Q: The target is small ribosomal subunit protein bS6 from Aquificota: MEKRCYESVVVFTPDLTEQEQEEQIKWVKELIAKNDGQLLKVDVWGKRKLAYEIEKKKEGYYVLFLFWGTPYTVEGMEKAYRINHNILRYLTVKRKDKECEKEEPKEQ

The starting minibinder is: NREEIVEEVIEEYPEEIELIAEKYEFTEEQVREKLYAGNGELLFRKLKRRKKKGPLSPDEERIYRFLKELVRRWQEQ

Backbone model:
């Protein structure tokens, strides 16, 4: 199955320490790899106010992951997201392949 | 409530659902499900952040304006 460019935005609970935030990010990185994906970039947006309250939280910790993967990659990631109590919301979308190509390590 | 607001905005801007579906390779039903779950905010923030780095395409601008209106109505609660 050909790999395509995906990005996944994950909103974590605001109640995490910096160390716990790093552990959650690492967990997603490992999840991508476990499901045959190739992580390209982690873009931390940080804590932001939610448009509406979720589970009595008024903020969330937003992180974007850019990666090469397949529909299988995305399915496995989102199954794991659903049972992770630290995740309030998530959205994974397909992107044009050139968006991922821009973030690949350069070969000189 | 949040879901009623989604329904109102979809009725006012029906073409934008199809545009989102085509842009991100979802079905229109999947787009509706994601909006009812509240995920329009995530897409809005992504486009808002991208807009700071350069102009959006015409299709992205329409999607951005649609999502901005949705978020605005949610925040008026």
């Amino acid at each position: 199955m050909e790999k395509r460019c995906y990005e996944s935005v994950v909103v974590f609970t605001p109640d995490l320490t910096e160390q716990e935030q790093e552990e959650q990010i690492k967990w997603v990185k490992e999840l991508i790899a476990k499901n045959d994906g190739q992580l390209l970039k982690v873009d931390v947006w940080g804590k932001r106010k939610l448009a509406y309250e979720i589970e009595k939280k008024k903020e969330g910790y937003y992180v974007l992951f850019l990666f090469w993967g397949t529909p299988y990659t995305v399915e496995g990631m989102e199954k794991a997201y659903r049972i992770n109590h630290n995740i309030l919301r998530y959205l994974t979308v397909k992107r044009k392949d050139k968006e991922c190509e821009k973030e690949e390590p350069k070969e000189q | 409530n949040r879901e009623e607001i989604v329904e109102e905005v979809i009725e006012e801007y029906p073409e934008e659902i199809e545009l989102i579906a085509e842009k991100y390779e979802f079905t229109e039903e999947q787009v509706r499900e994601k909006l009812y779950a509240g995920n329009g905010e995530l897409l809005f923030r992504k486009l808002k952040r991208r807009k700071k780095k350069g102009p959006l395409s015409p299709d992205e601008e329409r999607i951005y304006r649609f999502l901005k209106e949705l978020v605005r109505r949610w925040q008026e609660q």

A: Every structure and outcome here is computed, not measured.

Q: What is the net effect of A37T+K46Y on binding?

A: A predicted gain, making this the working design. Binder K46 forms a salt bridge with target E7; tyrosine hydrogen-bonds there instead and reaches target V9, L64 and V93. Binder T37 adds a backbone hydrogen bond to target Y52. Covering those hydrophobic strand residues may help, but neither edit is isolated.

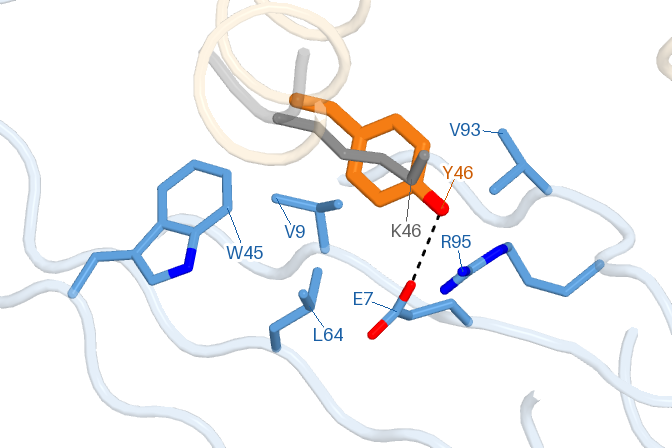
K46Y near target E7, V9, L64 and V93, with the old side chain gray, the new orange and target residues blue. Dashes in these pictures mark polar contacts in a single prediction; the text goes by what most predictions agree on, which may be fewer bonds.

Q: Does N39E+E41I make the binder stickier?

A: No, it is predicted to be about equally sticky and is not kept. Binder E39 only grazes target R89, where asparagine packs, while I41 adds target Y52 to its contact with A51. The changes may offset each other.

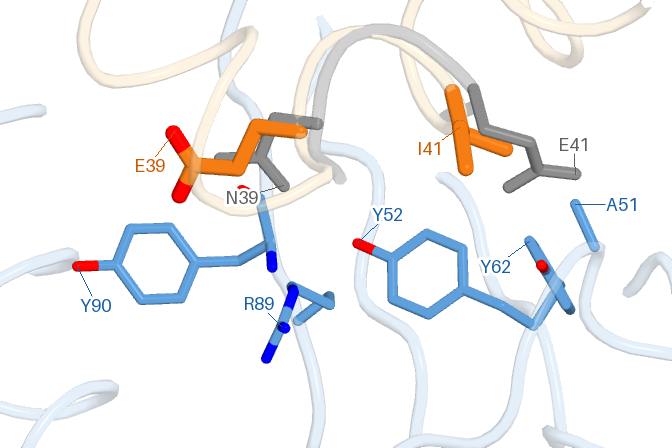
N39E+E41I near target A51, Y52 and R89.

Q: Weaker or stronger with Y46M+R49P+R50F?

A: Far weaker in the prediction, with no reliable pose. The edits remove binder Y46's hydrogen bond to target E7 and R49's salt bridge to target D43. Proline may also disrupt the binder's fourth helix, which holds all three positions.

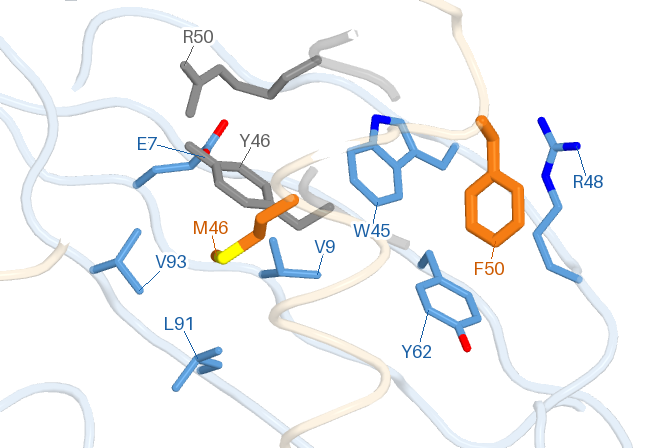
Y46M+R50F near target E7, V9 and W45.

Q: Would ordering R2Y+Y24D+R50E give me a better binder?

A: No, expect a far worse one. Beforehand, these positions touch target Y52, V93 and R95, respectively; afterward, the binder cannot be placed confidently. Putting charged aspartate beside hydrophobic V93 is one possible cause.

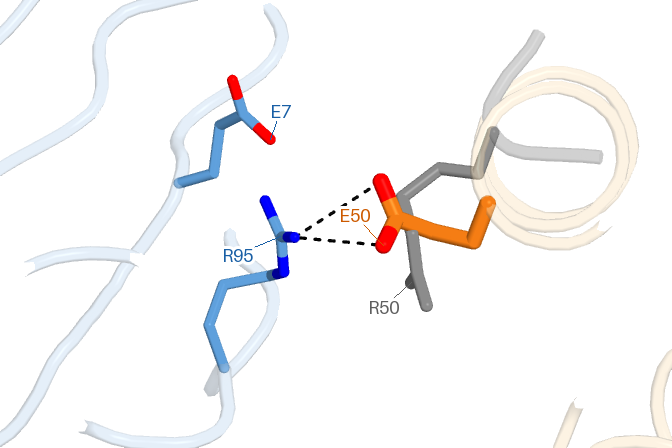
R50E near target E7 and R95.

Q: What does R2A+G38S do to binding overall?

A: It gives a predicted loss. Alanine loses binder R2's contact with target Y52. In the binder's loop, S38 rests against Y52, but its backbone hydrogen bond shifts from there to target R89. Either change could loosen this patch.

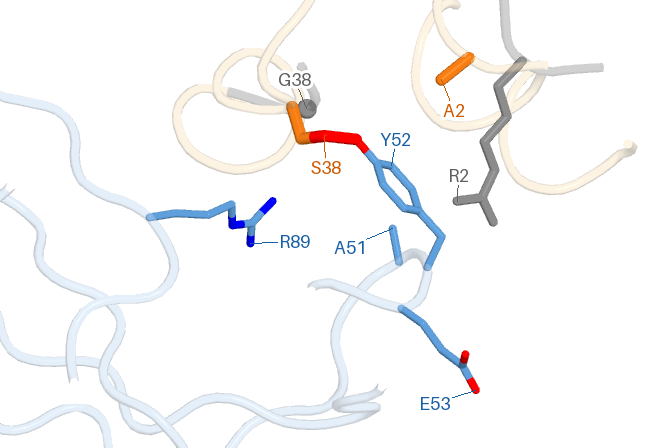
R2A+G38S near target Y52 and R89.

Q: Is the binder stickier with E41K+L43V?

A: No, it is modelled as far less sticky, without a dependable pose. Binder E41 lies against target A51, and L43 against target L91. Reversing one's charge or shortening the other may spoil the fit.

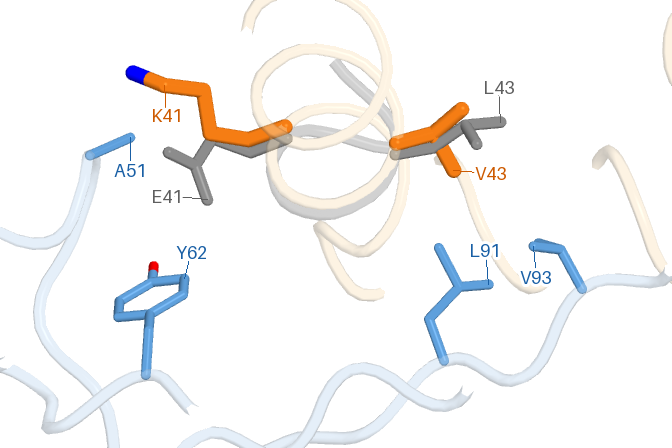
E41K+L43V near target A51, Y62 and L91.

Q: Does R45Q+Y46L make binding weaker or stronger?

A: Stronger, by prediction, and both edits join the working design. Binder Q45 still touches target W45, though it loses a hydrogen bond to the target's K49 backbone. Binder L46 covers target E7, V9 and W45 without tyrosine's hydrogen bond, suggesting that nonpolar packing can suffice there.

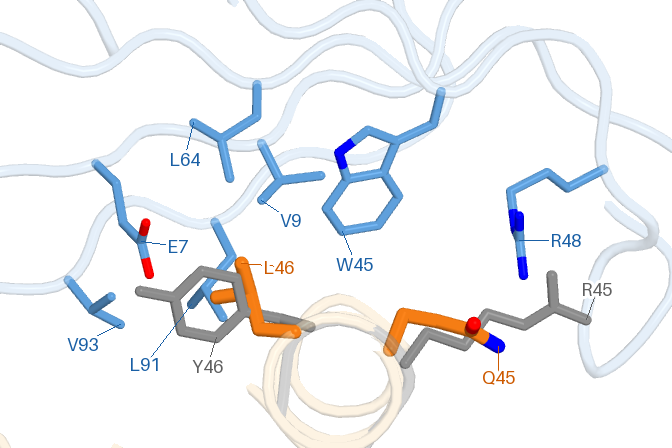
R45Q+Y46L near target E7, V9 and W45.

Q: Would L42A+R49E+G54E be a better binder to order?

A: No, it is predicted to be worse. Binder L42 nestles among target V11, Y62, R89, Y90 and L91, a patch alanine hardly reaches. Binder E49 pairs with target R48, but E54 approaches the like-charged target E99. Lost packing plausibly outweighs the new salt bridge.

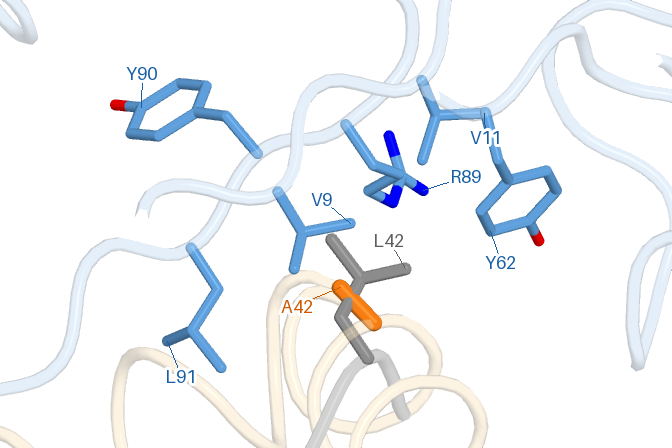
L42A near target V11, Y62 and L91.

Q: What is the net effect of R2P+T37G+Q75E?

A: A computed gain in binding, so this becomes the working design. The three positions keep their respective target partners, Y52, R89 and A51. Binder W74 gains contact with target A51 while binder K34 leaves target L91, so the contacts offer no clear explanation.

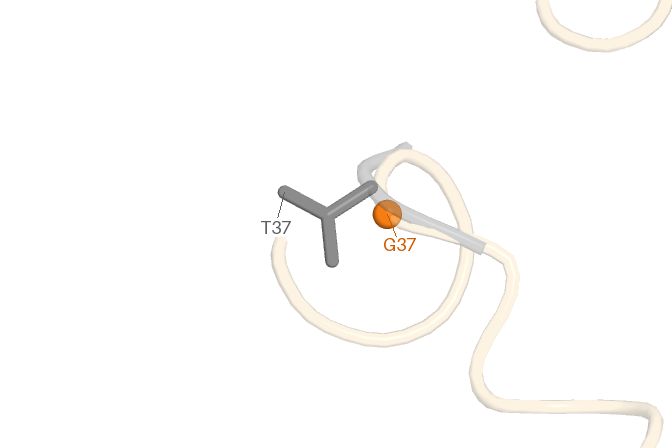
T37G, with no target residue close enough to draw.

Q: Does K23E+E25D+N39S make it stickier?

A: No, predicted binding is about equal, and the working design stays. Binder position 23 has no stable target contact either way. The shorter D25 keeps a salt bridge to target K94 but loses one to R4. Binder S39 preserves the hydrogen bond to target Y90's backbone and adds contact with L91.

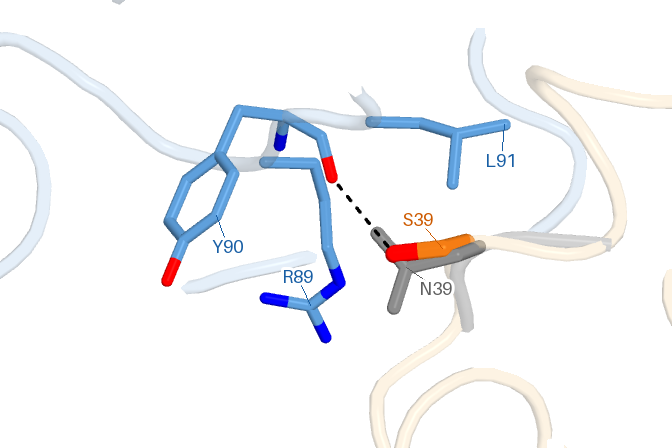
N39S near target R89, Y90 and L91.

Q: Weaker or stronger with N39S+L42I+R49E?

A: Stronger in the model, and all three are carried forward. Binder S39 again adds target L91, and I42 retains leucine's partners except target Y62. Binder E49 trades a salt bridge with target D43 for one with R48, plausibly turning repulsion into attraction. Unlike the earlier R49E design, this one keeps a bulky side chain at 42.

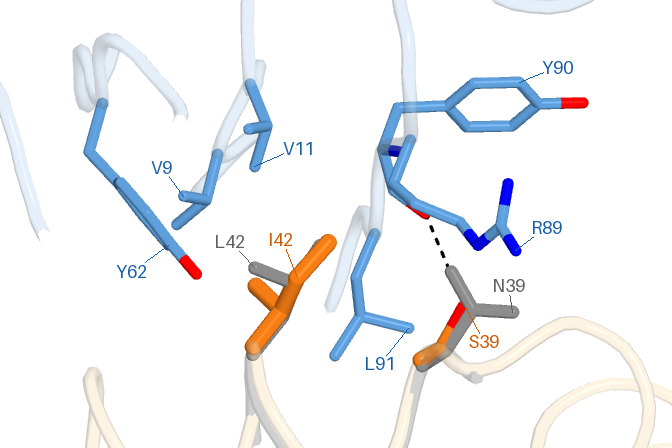
N39S+L42I near target V9, V11, Y90 and L91.

Q: Would ordering Q45R+E49K improve on that?

A: No, expect an equivalent binder, so neither edit is kept. Binder K49 loses the salt bridge to target R48, and both new side chains put positive charge near it. However, binder R45 packs more broadly and hydrogen-bonds to the backbone of target K49, which may compensate.

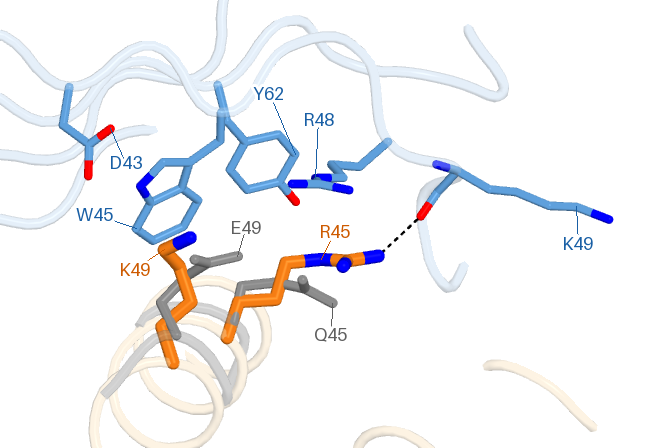
Q45R+E49K near target W45, R48 and K49.

Q: How does Q45Y+L46I change binding on balance?

A: There is no appreciable predicted effect, so the working design stands. Binder Y45 replaces a hydrogen bond to target R48 with packing across W45, R48 and Y62. Binder position 46 shifts from target W45 to V9. The pair seems to cover this surface comparably.

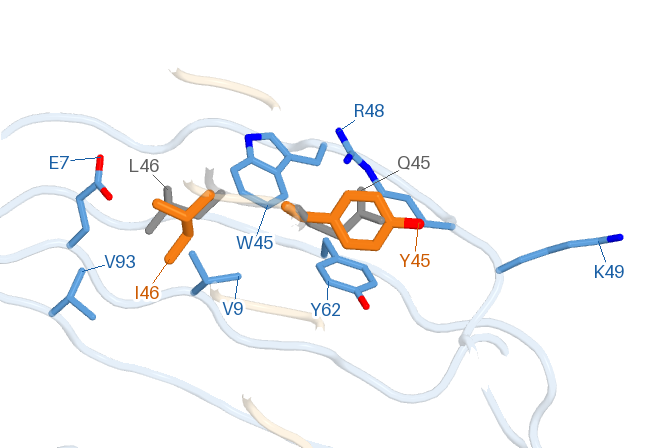
Q45Y+L46I near target V9, W45, R48 and Y62.

Q: Is L46N+E49D+R50K any stickier?

A: No, it is predicted to be far less sticky. Binder N46 hydrogen-bonds to target E7 but puts a polar group against W45. Binder D49 keeps the bridge to target R48 yet loses W45, while binder K50 loses arginine's bridge to target E7 and packing against R95. Poorer nonpolar coverage may be responsible.

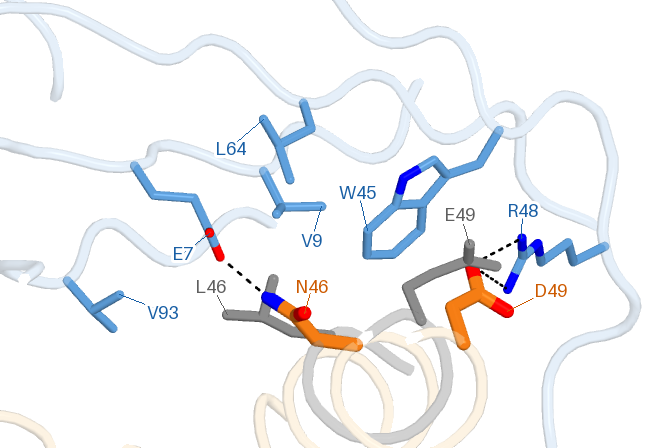
L46N+E49D near target E7, W45 and R48.

Q: Is binding weaker or stronger with P2F+E49I?

A: Far weaker, as modelled. Binder F2 still meets target Y52, and I49 still meets target W45, but the salt bridge to target R48 disappears. The design with E49K tolerates that loss, so it may not be the whole explanation.

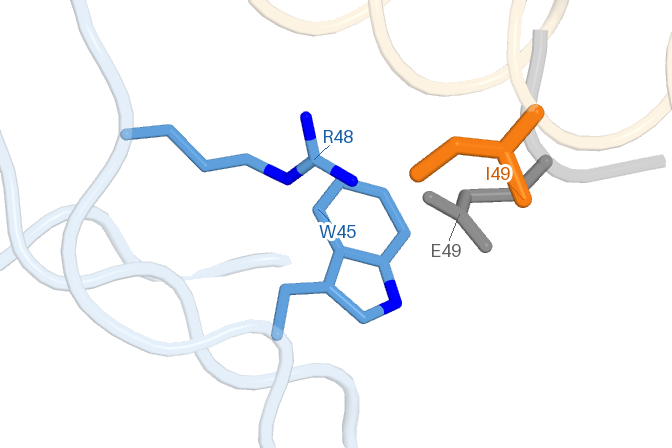
E49I near target W45 and R48.

Q: Would I get a better binder by ordering G38Q+Q45W+E49L?

A: No, the prediction is far worse. Binder Q38 reaches target Y52, I54 and R89, where glycine makes little contact. Binder W45 and L49 both lie against target W45, but the hydrogen bond and salt bridge to target R48 vanish. That loss, or strain from replacing the loop glycine, may outweigh the added packing.

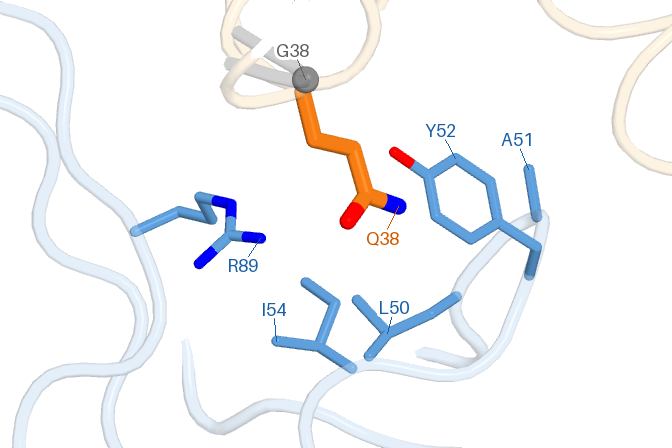
G38Q near target Y52, I54 and R89.

Q: Which design is best overall?

A: The working design, which carries R2P+A37G+N39S+L42I+R45Q+K46L+R49E+Q75E relative to the start. It is predicted to bind far better, with a confidently modelled interface: NPEEIVEEVIEEYPEEIELIAEKYEFTEEQVREKLYGGSGEILFQLLKERKKKGPLSPDEERIYRFLKELVRRWEEQ

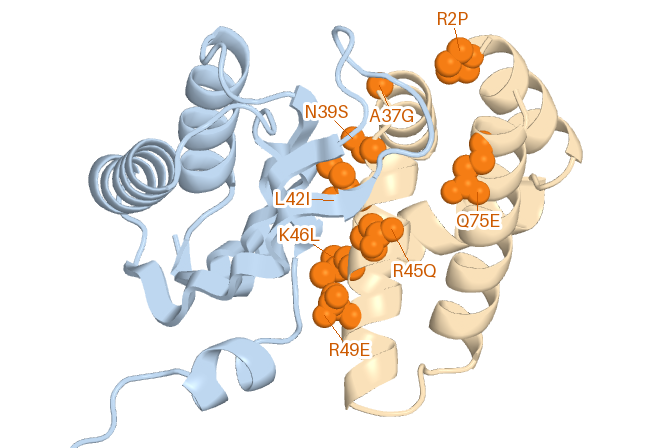
The final complex, with the target pale blue, the binder pale orange and side chains that differ from the start as orange spheres.

Q: What does this target want from a binder?

A: The predictions favor a fourth helix that lays hydrophobic side chains on the target's strands: binder I42 against V9, V11 and L91, binder L43 against L91, and binder L46 against W45. Around these they favor polar partners, with binder S39 bonding to target Y90's backbone, binder Q45 and E49 to target R48, and binder R50 to target E7. Position 45 also accepts arginine or tyrosine in the combinations tried. At the edges, binder P2 and W74 cover target Y52, while binder Y24 and F26 cover target V93.

Because the edits come in groups, the warnings are inferences. The predictions disfavor shrinking binder positions 42 or 43, replacing G38 or R50, and placing aspartate at 24 or lysine at 41. At 49, they favor a long, charged side chain over aspartate, proline or a purely hydrophobic one.